Substitutions in a minibinder against an NYN domain-containing protein

The target is an NYN domain-containing protein from Oxalobacteraceae: MIEDSYEIIEVGVDEITLVSGDANYVPAVEKLRLRGIPVHVVFWSHASRELKESATKFVDLNLYLNHLCK

The starting binder is: GPKKRQSVALDKNGKQYGIAFKEDSYSKYNGIDPINALQKNGYLYLLMQRKDRYLVLSINLDTDEVKILKPDFTSFEEAKKYMLNQ

Here is the predicted structure of the unmutated complex.
Amino acid sequence: MIEDSYEIIEVGVDEITLVSGDANYVPAVEKLRLRGIPVHVVFWSHASRELKESATKFVDLNLYLNHLCK
Amino acid sequence: GPKKRQSVALDKNGKQYGIAFKEDSYSKYNGIDPINALQKNGYLYLLMQRKDRYLVLSINLDTDEVKILKPDFTSFEEAKKYMLNQ
């Protein structure tokens, strides 16, 4: 059985940028934020609502690249 | 001191390589998938795939400004070389 890891191993940084839309990262994001580390999520508009809400900030790629998504 | 930043990128198996990553099923509606990344000098560069084509964009980590640096490569390796030389 292979277990997927949704852990984020912090290495003494002031902020983290996560490129994912997967809600399975929410526990890791919340843990980092409770430790005072901002987590910015960068993804498409359809990223998990829960993930976007857990992040310090969400950067929506659709705002910049939508004209290329034909 | 200078702001220390970490970008977390995942490969197709979900393994973290700092700047390497792959895909989320959510990208299917946009047709453009992030498939590689580089963090350097306050920027996060994303290598994106659209069908058989590739593009490179930058994200300014201080301002959130996103720019398309080069919109159209026919080769992944050319796009990757371009991104790595930023």
């Amino acid at each position: 059985m292979i277990e997927d890891s949704y852990e984020i191993i912090e290495v003494g940084v002031d902020e983290i940028t996560l490129v994912s839309g997967d809600a399975n990262y929410v526990p890791a994001v919340e843990k980092l934020r409770l430790r005072g580390i901002p987590v910015h999520v960068v993804f498409w508009s359809h990223a998990s609502r829960e993930l976007k809400e857990s992040a310090t900030k969400f950067v929506d790629l659709n705002l910049y690249l939508n004209h290329l998504c034909k | 001191g200078p702001k220390k930043r970490q970008s977390v990128a995942l490969d197709k198996n979900g393994k973290q390589y700092g700047i390497a990553f792959k895909e989320d099923s959510y990208s299917k509606y946009n047709g453009i998938d992030p498939i590689n990344a580089l963090q350097k000098n306050g920027y996060l560069y994303l290598l994106m795939q659209r069908k058989d084509r590739y593009l490179v964009l930058s994200i300014n980590l201080d301002t959130d400004e996103v720019k398309i640096l080069k919109p159209d490569f026919t080769s992944f390796e050319e796009a990757k070389k371009y991104m790595l030389n930023q």

Every structure and effect described here comes from computer modelling rather than measurement.

How does K4L with Y17R rate as a change to the starting binder?

Prediction: Beneficial, most likely. The binder shifts on the target. Binder Lys4 hydrogen-bonded through its backbone to target Asp14 and Glu15, whereas Leu4 lies against target Ile8 and Tyr25, a hydrophobic setting that suits leucine. On the second strand, binder Tyr17 had no lasting contact, but Arg17 forms a salt bridge with target Glu15. Either substitution could be responsible, and both carry forward in the incumbent, the best design so far.

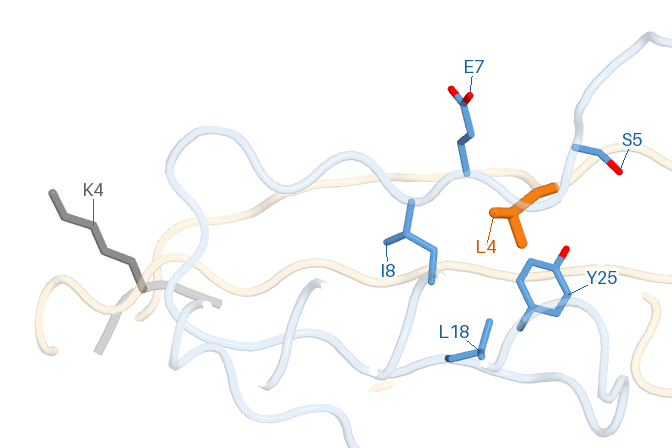
K4L near target Ile8, Leu18 and Tyr25, with the old binder overlaid on the new pose, the old side chain gray, the new one orange and target residues blue. Throughout, dashed lines are the polar contacts of just the one model drawn; the text follows the consensus of the predictions, so the two can differ.

Which label fits I19D with S27E: beneficial, detrimental or neutral?

Prediction: Detrimental. Binder Ile19, on the second strand, rested on target Thr17, and Ser27, in a loop, on target Trp44. Neither acidic replacement holds a contact, and the binder moves. Carboxylates are costly to shield from water, which may explain the loss. The incumbent stays.

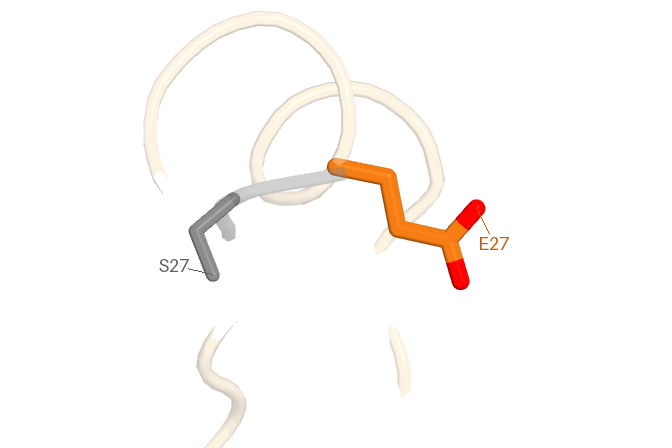
S27E with the old binder overlaid on the new pose and no target residue near enough to draw.

Does K22L with Y26T sacrifice predicted binding strength?

Prediction: No, strength is about preserved. Binder Leu22 keeps the lysine's backbone hydrogen bond to target Val19 and its contact with target Tyr25. The smaller Thr26 only grazes target Phe43 and His46, which the tyrosine engaged. New contacts from binder Ser27 and Tyr29 to target Trp44 may compensate. Neither substitution is kept.

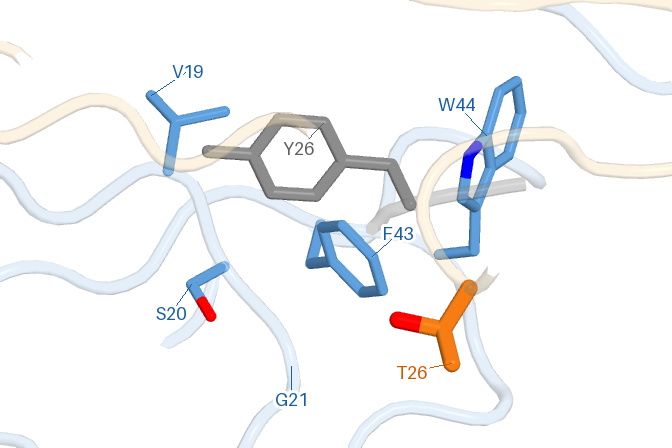
Y26T near target Val19, Phe43 and Trp44.

Could you tell me whether Q6F with G18D is likely to hurt the interaction?

Prediction: Yes, it likely hurts. Binder Gly18 made backbone hydrogen bonds to target Glu15 and Thr17, as paired strands do, and Asp18 makes none. In the altered pose, binder Phe6 meets target Val19, giving up the glutamine's contacts with target Ile8 and Ile9. A charged side chain at 18 may disrupt the pairing, though the phenylalanine could also be at fault. The mutant is dropped.

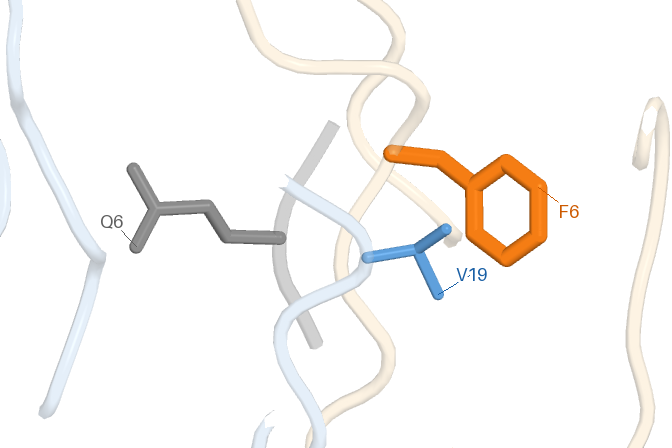
Q6F beside target Val19, with the old binder overlaid on the new pose.

How would you rate G31D with L61T?

Prediction: Harmful, most likely. Both positions lie in binder loops at the fringe of the interface. Gly31 brushed target Lys70, which Asp31 does not engage, and Thr61 skims target Glu15 and Thr17 much as the leucine did. Binder Tyr26 leaves target Phe43, but these small changes do not clearly explain the decline. The incumbent stands.

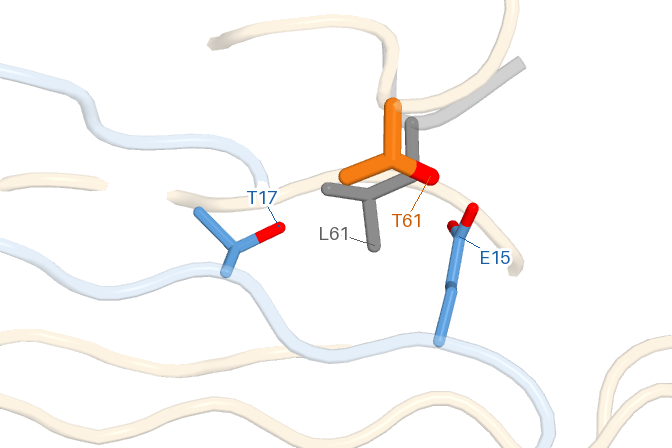
L61T near target Glu15 and Thr17.

Is R17H with V66Q beneficial, detrimental or neutral?

Prediction: Detrimental. Histidine, shorter than arginine and mostly uncharged, loses the salt bridge to target Glu15. On the sixth strand, binder Gln66 keeps the valine's contact with target Tyr64, reaches target Leu61 and hydrogen-bonds to the backbone of target Asp60. Since that position gains contacts, the missing salt bridge seems the likelier cause. Both substitutions are discarded.

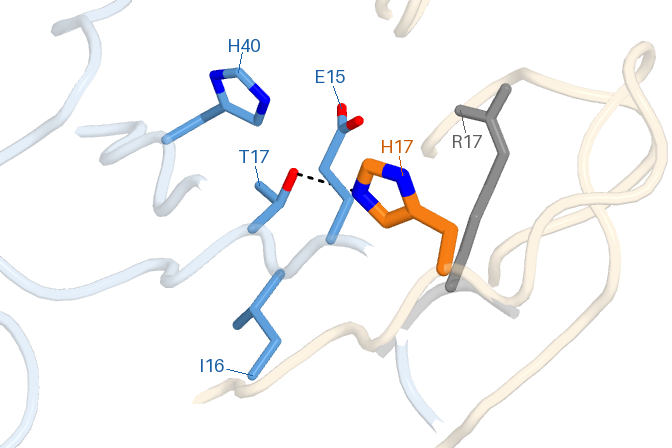
R17H near target Glu15, Ile16 and Thr17.

Is predicted binding strength sacrificed by A20D with Y26F?

Prediction: Yes, and by a large margin. Binder Ala20 nestled against target Leu18 while its backbone paired with target Thr17 and Val19. Asp20 loses all of this, and the binder is displaced. Phe26 still lies on target Phe43 and adds target Trp44, though the backbone bond to target His46 goes. The more plausible culprit is a charge forced into a snug hydrophobic spot. The incumbent remains.

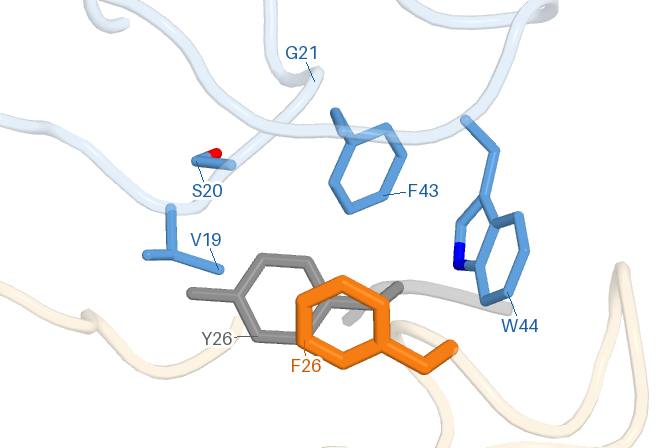
Y26F near target Val19, Phe43 and Trp44.

Would you expect Q16R with I32Q to hurt the interaction?

Prediction: No, it probably stays about the same. On the second strand, binder Arg16 retains the glutamine's backbone bonds to target Asp14 and adds a salt bridge to it. Polar Gln32 largely abandons the hydrophobic patch of target Trp44, Leu68 and Cys69 that the isoleucine covered. A gain and a loss may cancel here. The mutant is not adopted.

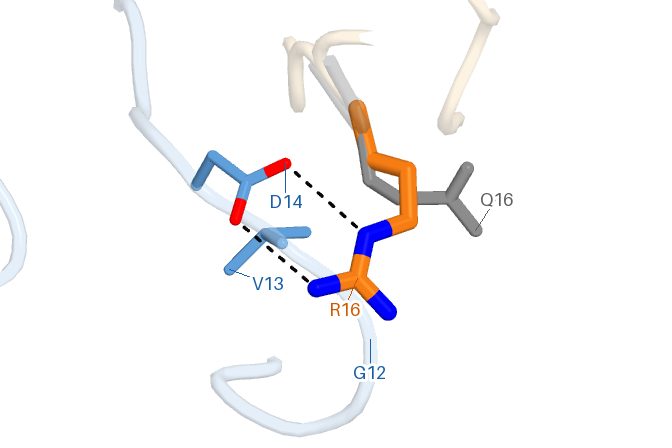
Q16R beside target Gly12, Val13 and Asp14.

What rating does L57H with I59V earn?

Prediction: Harmful, most likely. On the fifth strand, binder Leu57 sat against target Leu65, and Ile59 against target Val42. The more polar histidine and the shorter valine hardly reach those partners, and the pose changes. This surface appears to favor full-sized aliphatic side chains, although the two effects cannot be separated. The incumbent is retained.

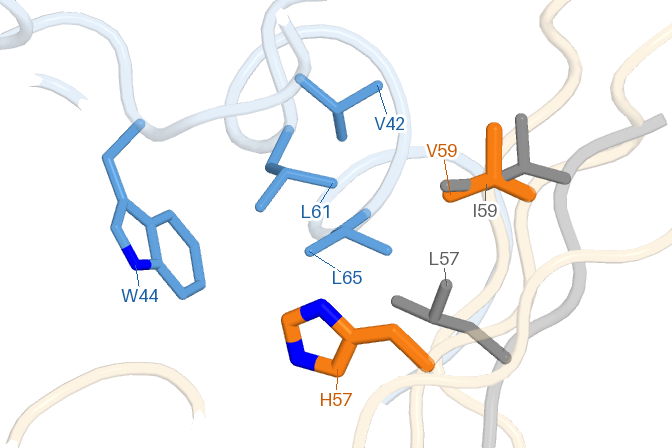
L57H and I59V near target Val42, Leu61 and Leu65.

Which describes L44F with D64E: beneficial, detrimental or neutral?

Prediction: Detrimental. On the fourth strand, binder Phe44 presses on target Thr17 and Val19, which the leucine only brushed. The longer Glu64 stays against target Lys57 and Val59 but loses the aspartate's salt bridge to that lysine. Binder Ala20 also parts from target Leu18, so the ring may be crowding the paired strands. Neither substitution carries forward.

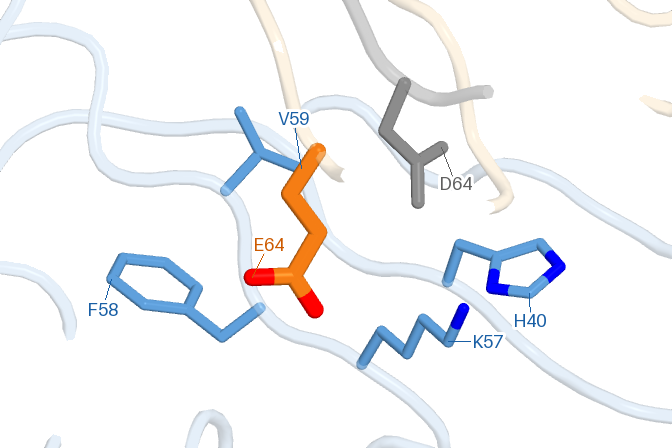
D64E near target His40, Lys57 and Val59.

Does R17K with A20K cost any predicted binding strength?

Prediction: Yes, strength is sacrificed. Binder Lys17 keeps a positive charge but not the salt bridge to target Glu15, and the binder settles differently. Lys20 loses the alanine's backbone pairing and its contact with target Leu18, just as aspartate did. That suggests position 20 has little room for a larger, charged side chain of either sign. The mutant is set aside.

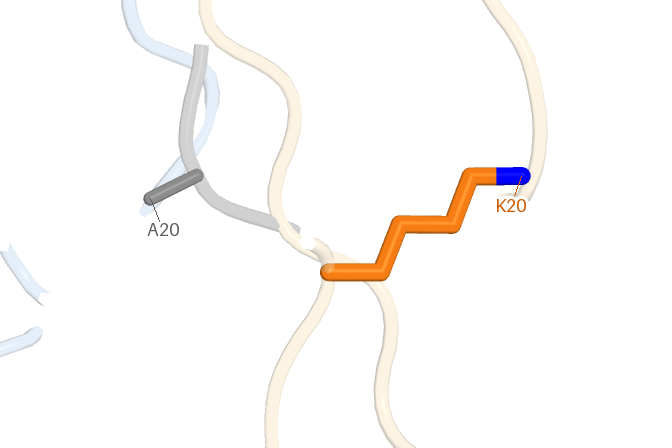
A20K with the old binder overlaid on the new pose and no target residue close enough to show.

Could you say whether P2Q with I32V is likely to hurt the interaction?

Prediction: No, it probably changes little. Near the binder's N-terminus, Gln2 grazes target Asp4 where the proline grazed target Ser5. Binder Val32, one carbon smaller than isoleucine, lets go of target Cys69 but still covers Trp44 and Leu68, so this loop position seems forgiving. The incumbent keeps its place.

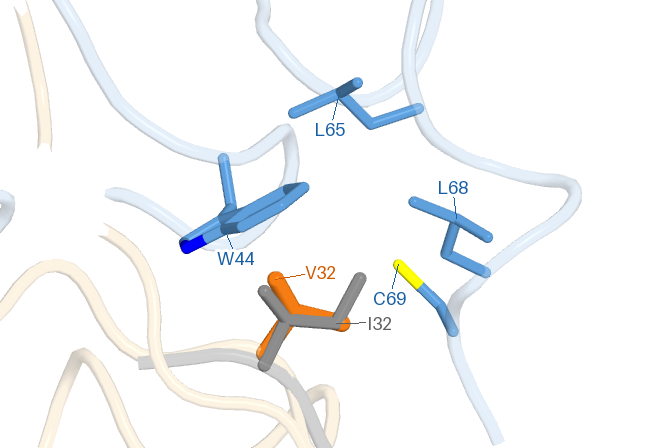
I32V near target Trp44, Leu68 and Cys69.

How does K15R with R17A rate?

Prediction: Harmful, most likely. Binder Lys15 and Arg17 both formed salt bridges with target Glu15. Alanine cannot make one, and Arg15 finds no lasting partner despite its charge. The pose moves, and binder Gln16 loses its backbone pairing with target Asp14. The two bridges may help hold the strand in register. Both substitutions are left behind.

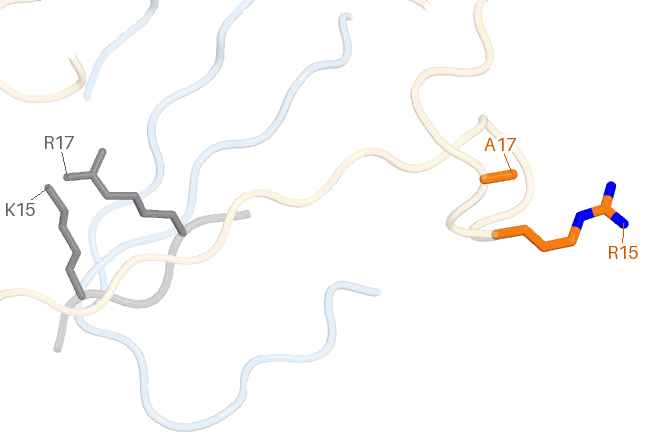
R17A and K15R with the old binder overlaid on the new pose and no target residue within drawing range.

Would you label Q16K with K22E beneficial, detrimental or neutral?

Prediction: Beneficial. Binder Lys16 makes the same contacts as the glutamine, with target Gly12, Val13 and Asp14, while bringing positive charge to an acidic stretch. Binder Glu22 keeps the backbone bond to target Val19 and the contact with target Tyr25, and adds a hydrogen bond to target Ser20. That bond may contribute despite the like charge of nearby target Asp22, but neither substitution is tested alone. This mutant becomes the incumbent.

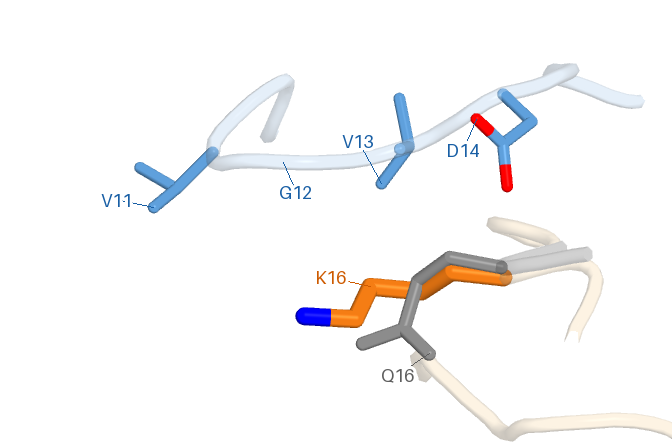
Q16K beside target Gly12, Val13 and Asp14.

Does M48L with D64N give up predicted binding strength?

Prediction: No, strength is roughly preserved. On the fourth strand, binder Leu48 exchanges the methionine's contact with target Trp44 for one with target Leu68, another hydrophobic partner. Uncharged Asn64 loses the salt bridge to target Lys57 but hydrogen-bonds to target His40. These look like even trades, and they suggest that this bridge is replaceable. The incumbent is unchanged.

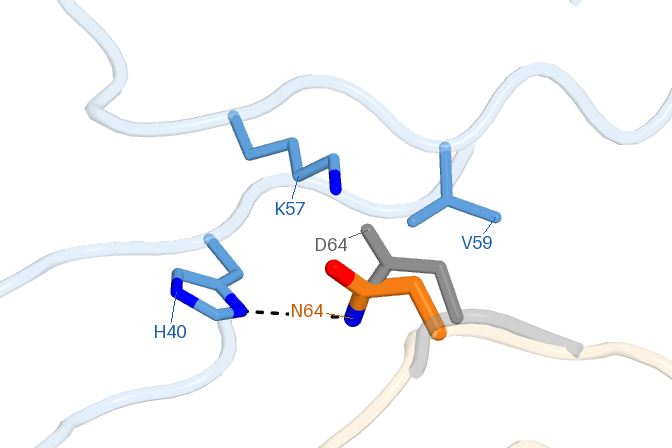
D64N near target His40, Lys57 and Val59.

Might I ask whether I19L with D52S is likely to hurt the interaction?

Prediction: No, it should help. Binder Leu19 touches target Thr17 more lightly than the isoleucine did, and loop position 52 has no lasting target contact as either aspartate or serine. These direct contacts do not explain the gain. It may come from subtle resettling, since binder Leu44 now meets target Val42 and binder Leu46 meets target Leu61. Both substitutions join the incumbent.

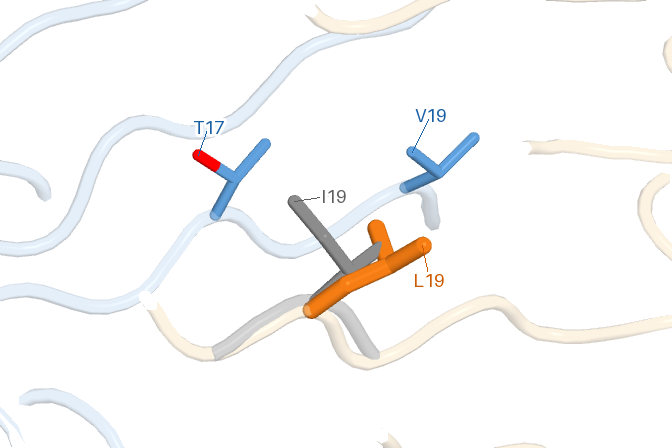
I19L near target Thr17 and Val19.

How would you rate L44Y with L46I?

Prediction: Very harmful, most likely. Both of those fourth-strand leucine contacts disappear. Binder Tyr44 leans on target Thr17 instead of Val42, and Ile46, branched closer to the backbone, no longer reaches target Leu61. Binder Asn30 and Ile32 also lose target Cys69. Both mutants with a ring at 44 fare worse, hinting at a poor fit, though each carries a second substitution. The incumbent stays.

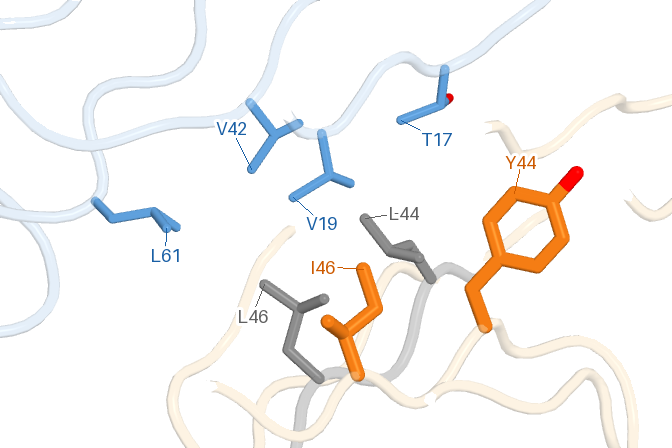
L44Y and L46I near target Thr17, Val19, Val42 and Leu61.

The best design overall carries K4L, Q16K, Y17R, I19L, K22E and D52S. It is predicted to bind far better than the start, with a confidently modelled interface.

Its sequence is: GPKLRQSVALDKNGKKRGLAFEEDSYSKYNGIDPINALQKNGYLYLLMQRKSRYLVLSINLDTDEVKILKPDFTSFEEAKKYMLNQ

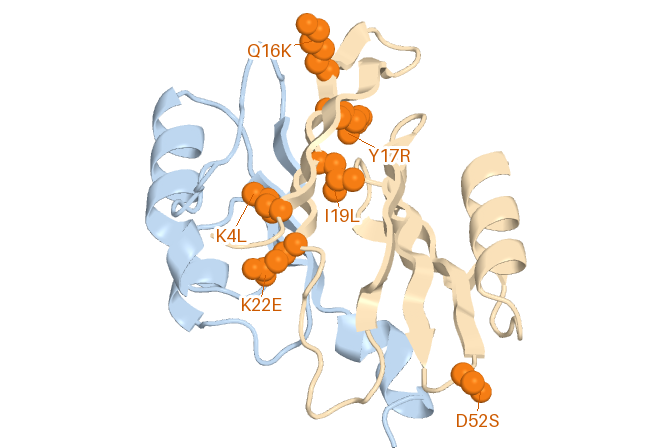
The whole final complex, with the target pale blue, the binder pale orange and side chains that differ from the start as orange spheres.

What does this target want from a binder? The predictions favor a strand, binder positions 16 to 22, whose backbone pairs with target Asp14, Glu15, Thr17 and Val19. Along it they favor small Gly18 and Ala20, a hydrophobic residue at 19, and Lys15 and Arg17 bridging to target Glu15. Lys16 by target Asp14 and Glu22 bonding to target Ser20 are favored as a pair.

Elsewhere the predictions favor aliphatic side chains: binder Leu4 on target Tyr25, binder Leu44 and Ile59 on target Val42, binder Leu46 on target Leu61, and binder Leu57 on target Leu65. Binder positions 2, 26, 32 and 48 appear more tolerant. The predictions argue against charges at binder positions 18 to 20, replacing Arg17, rings at 44, and smaller or more polar residues at 57 and 59. Because every mutant changes two positions, each preference is an inference.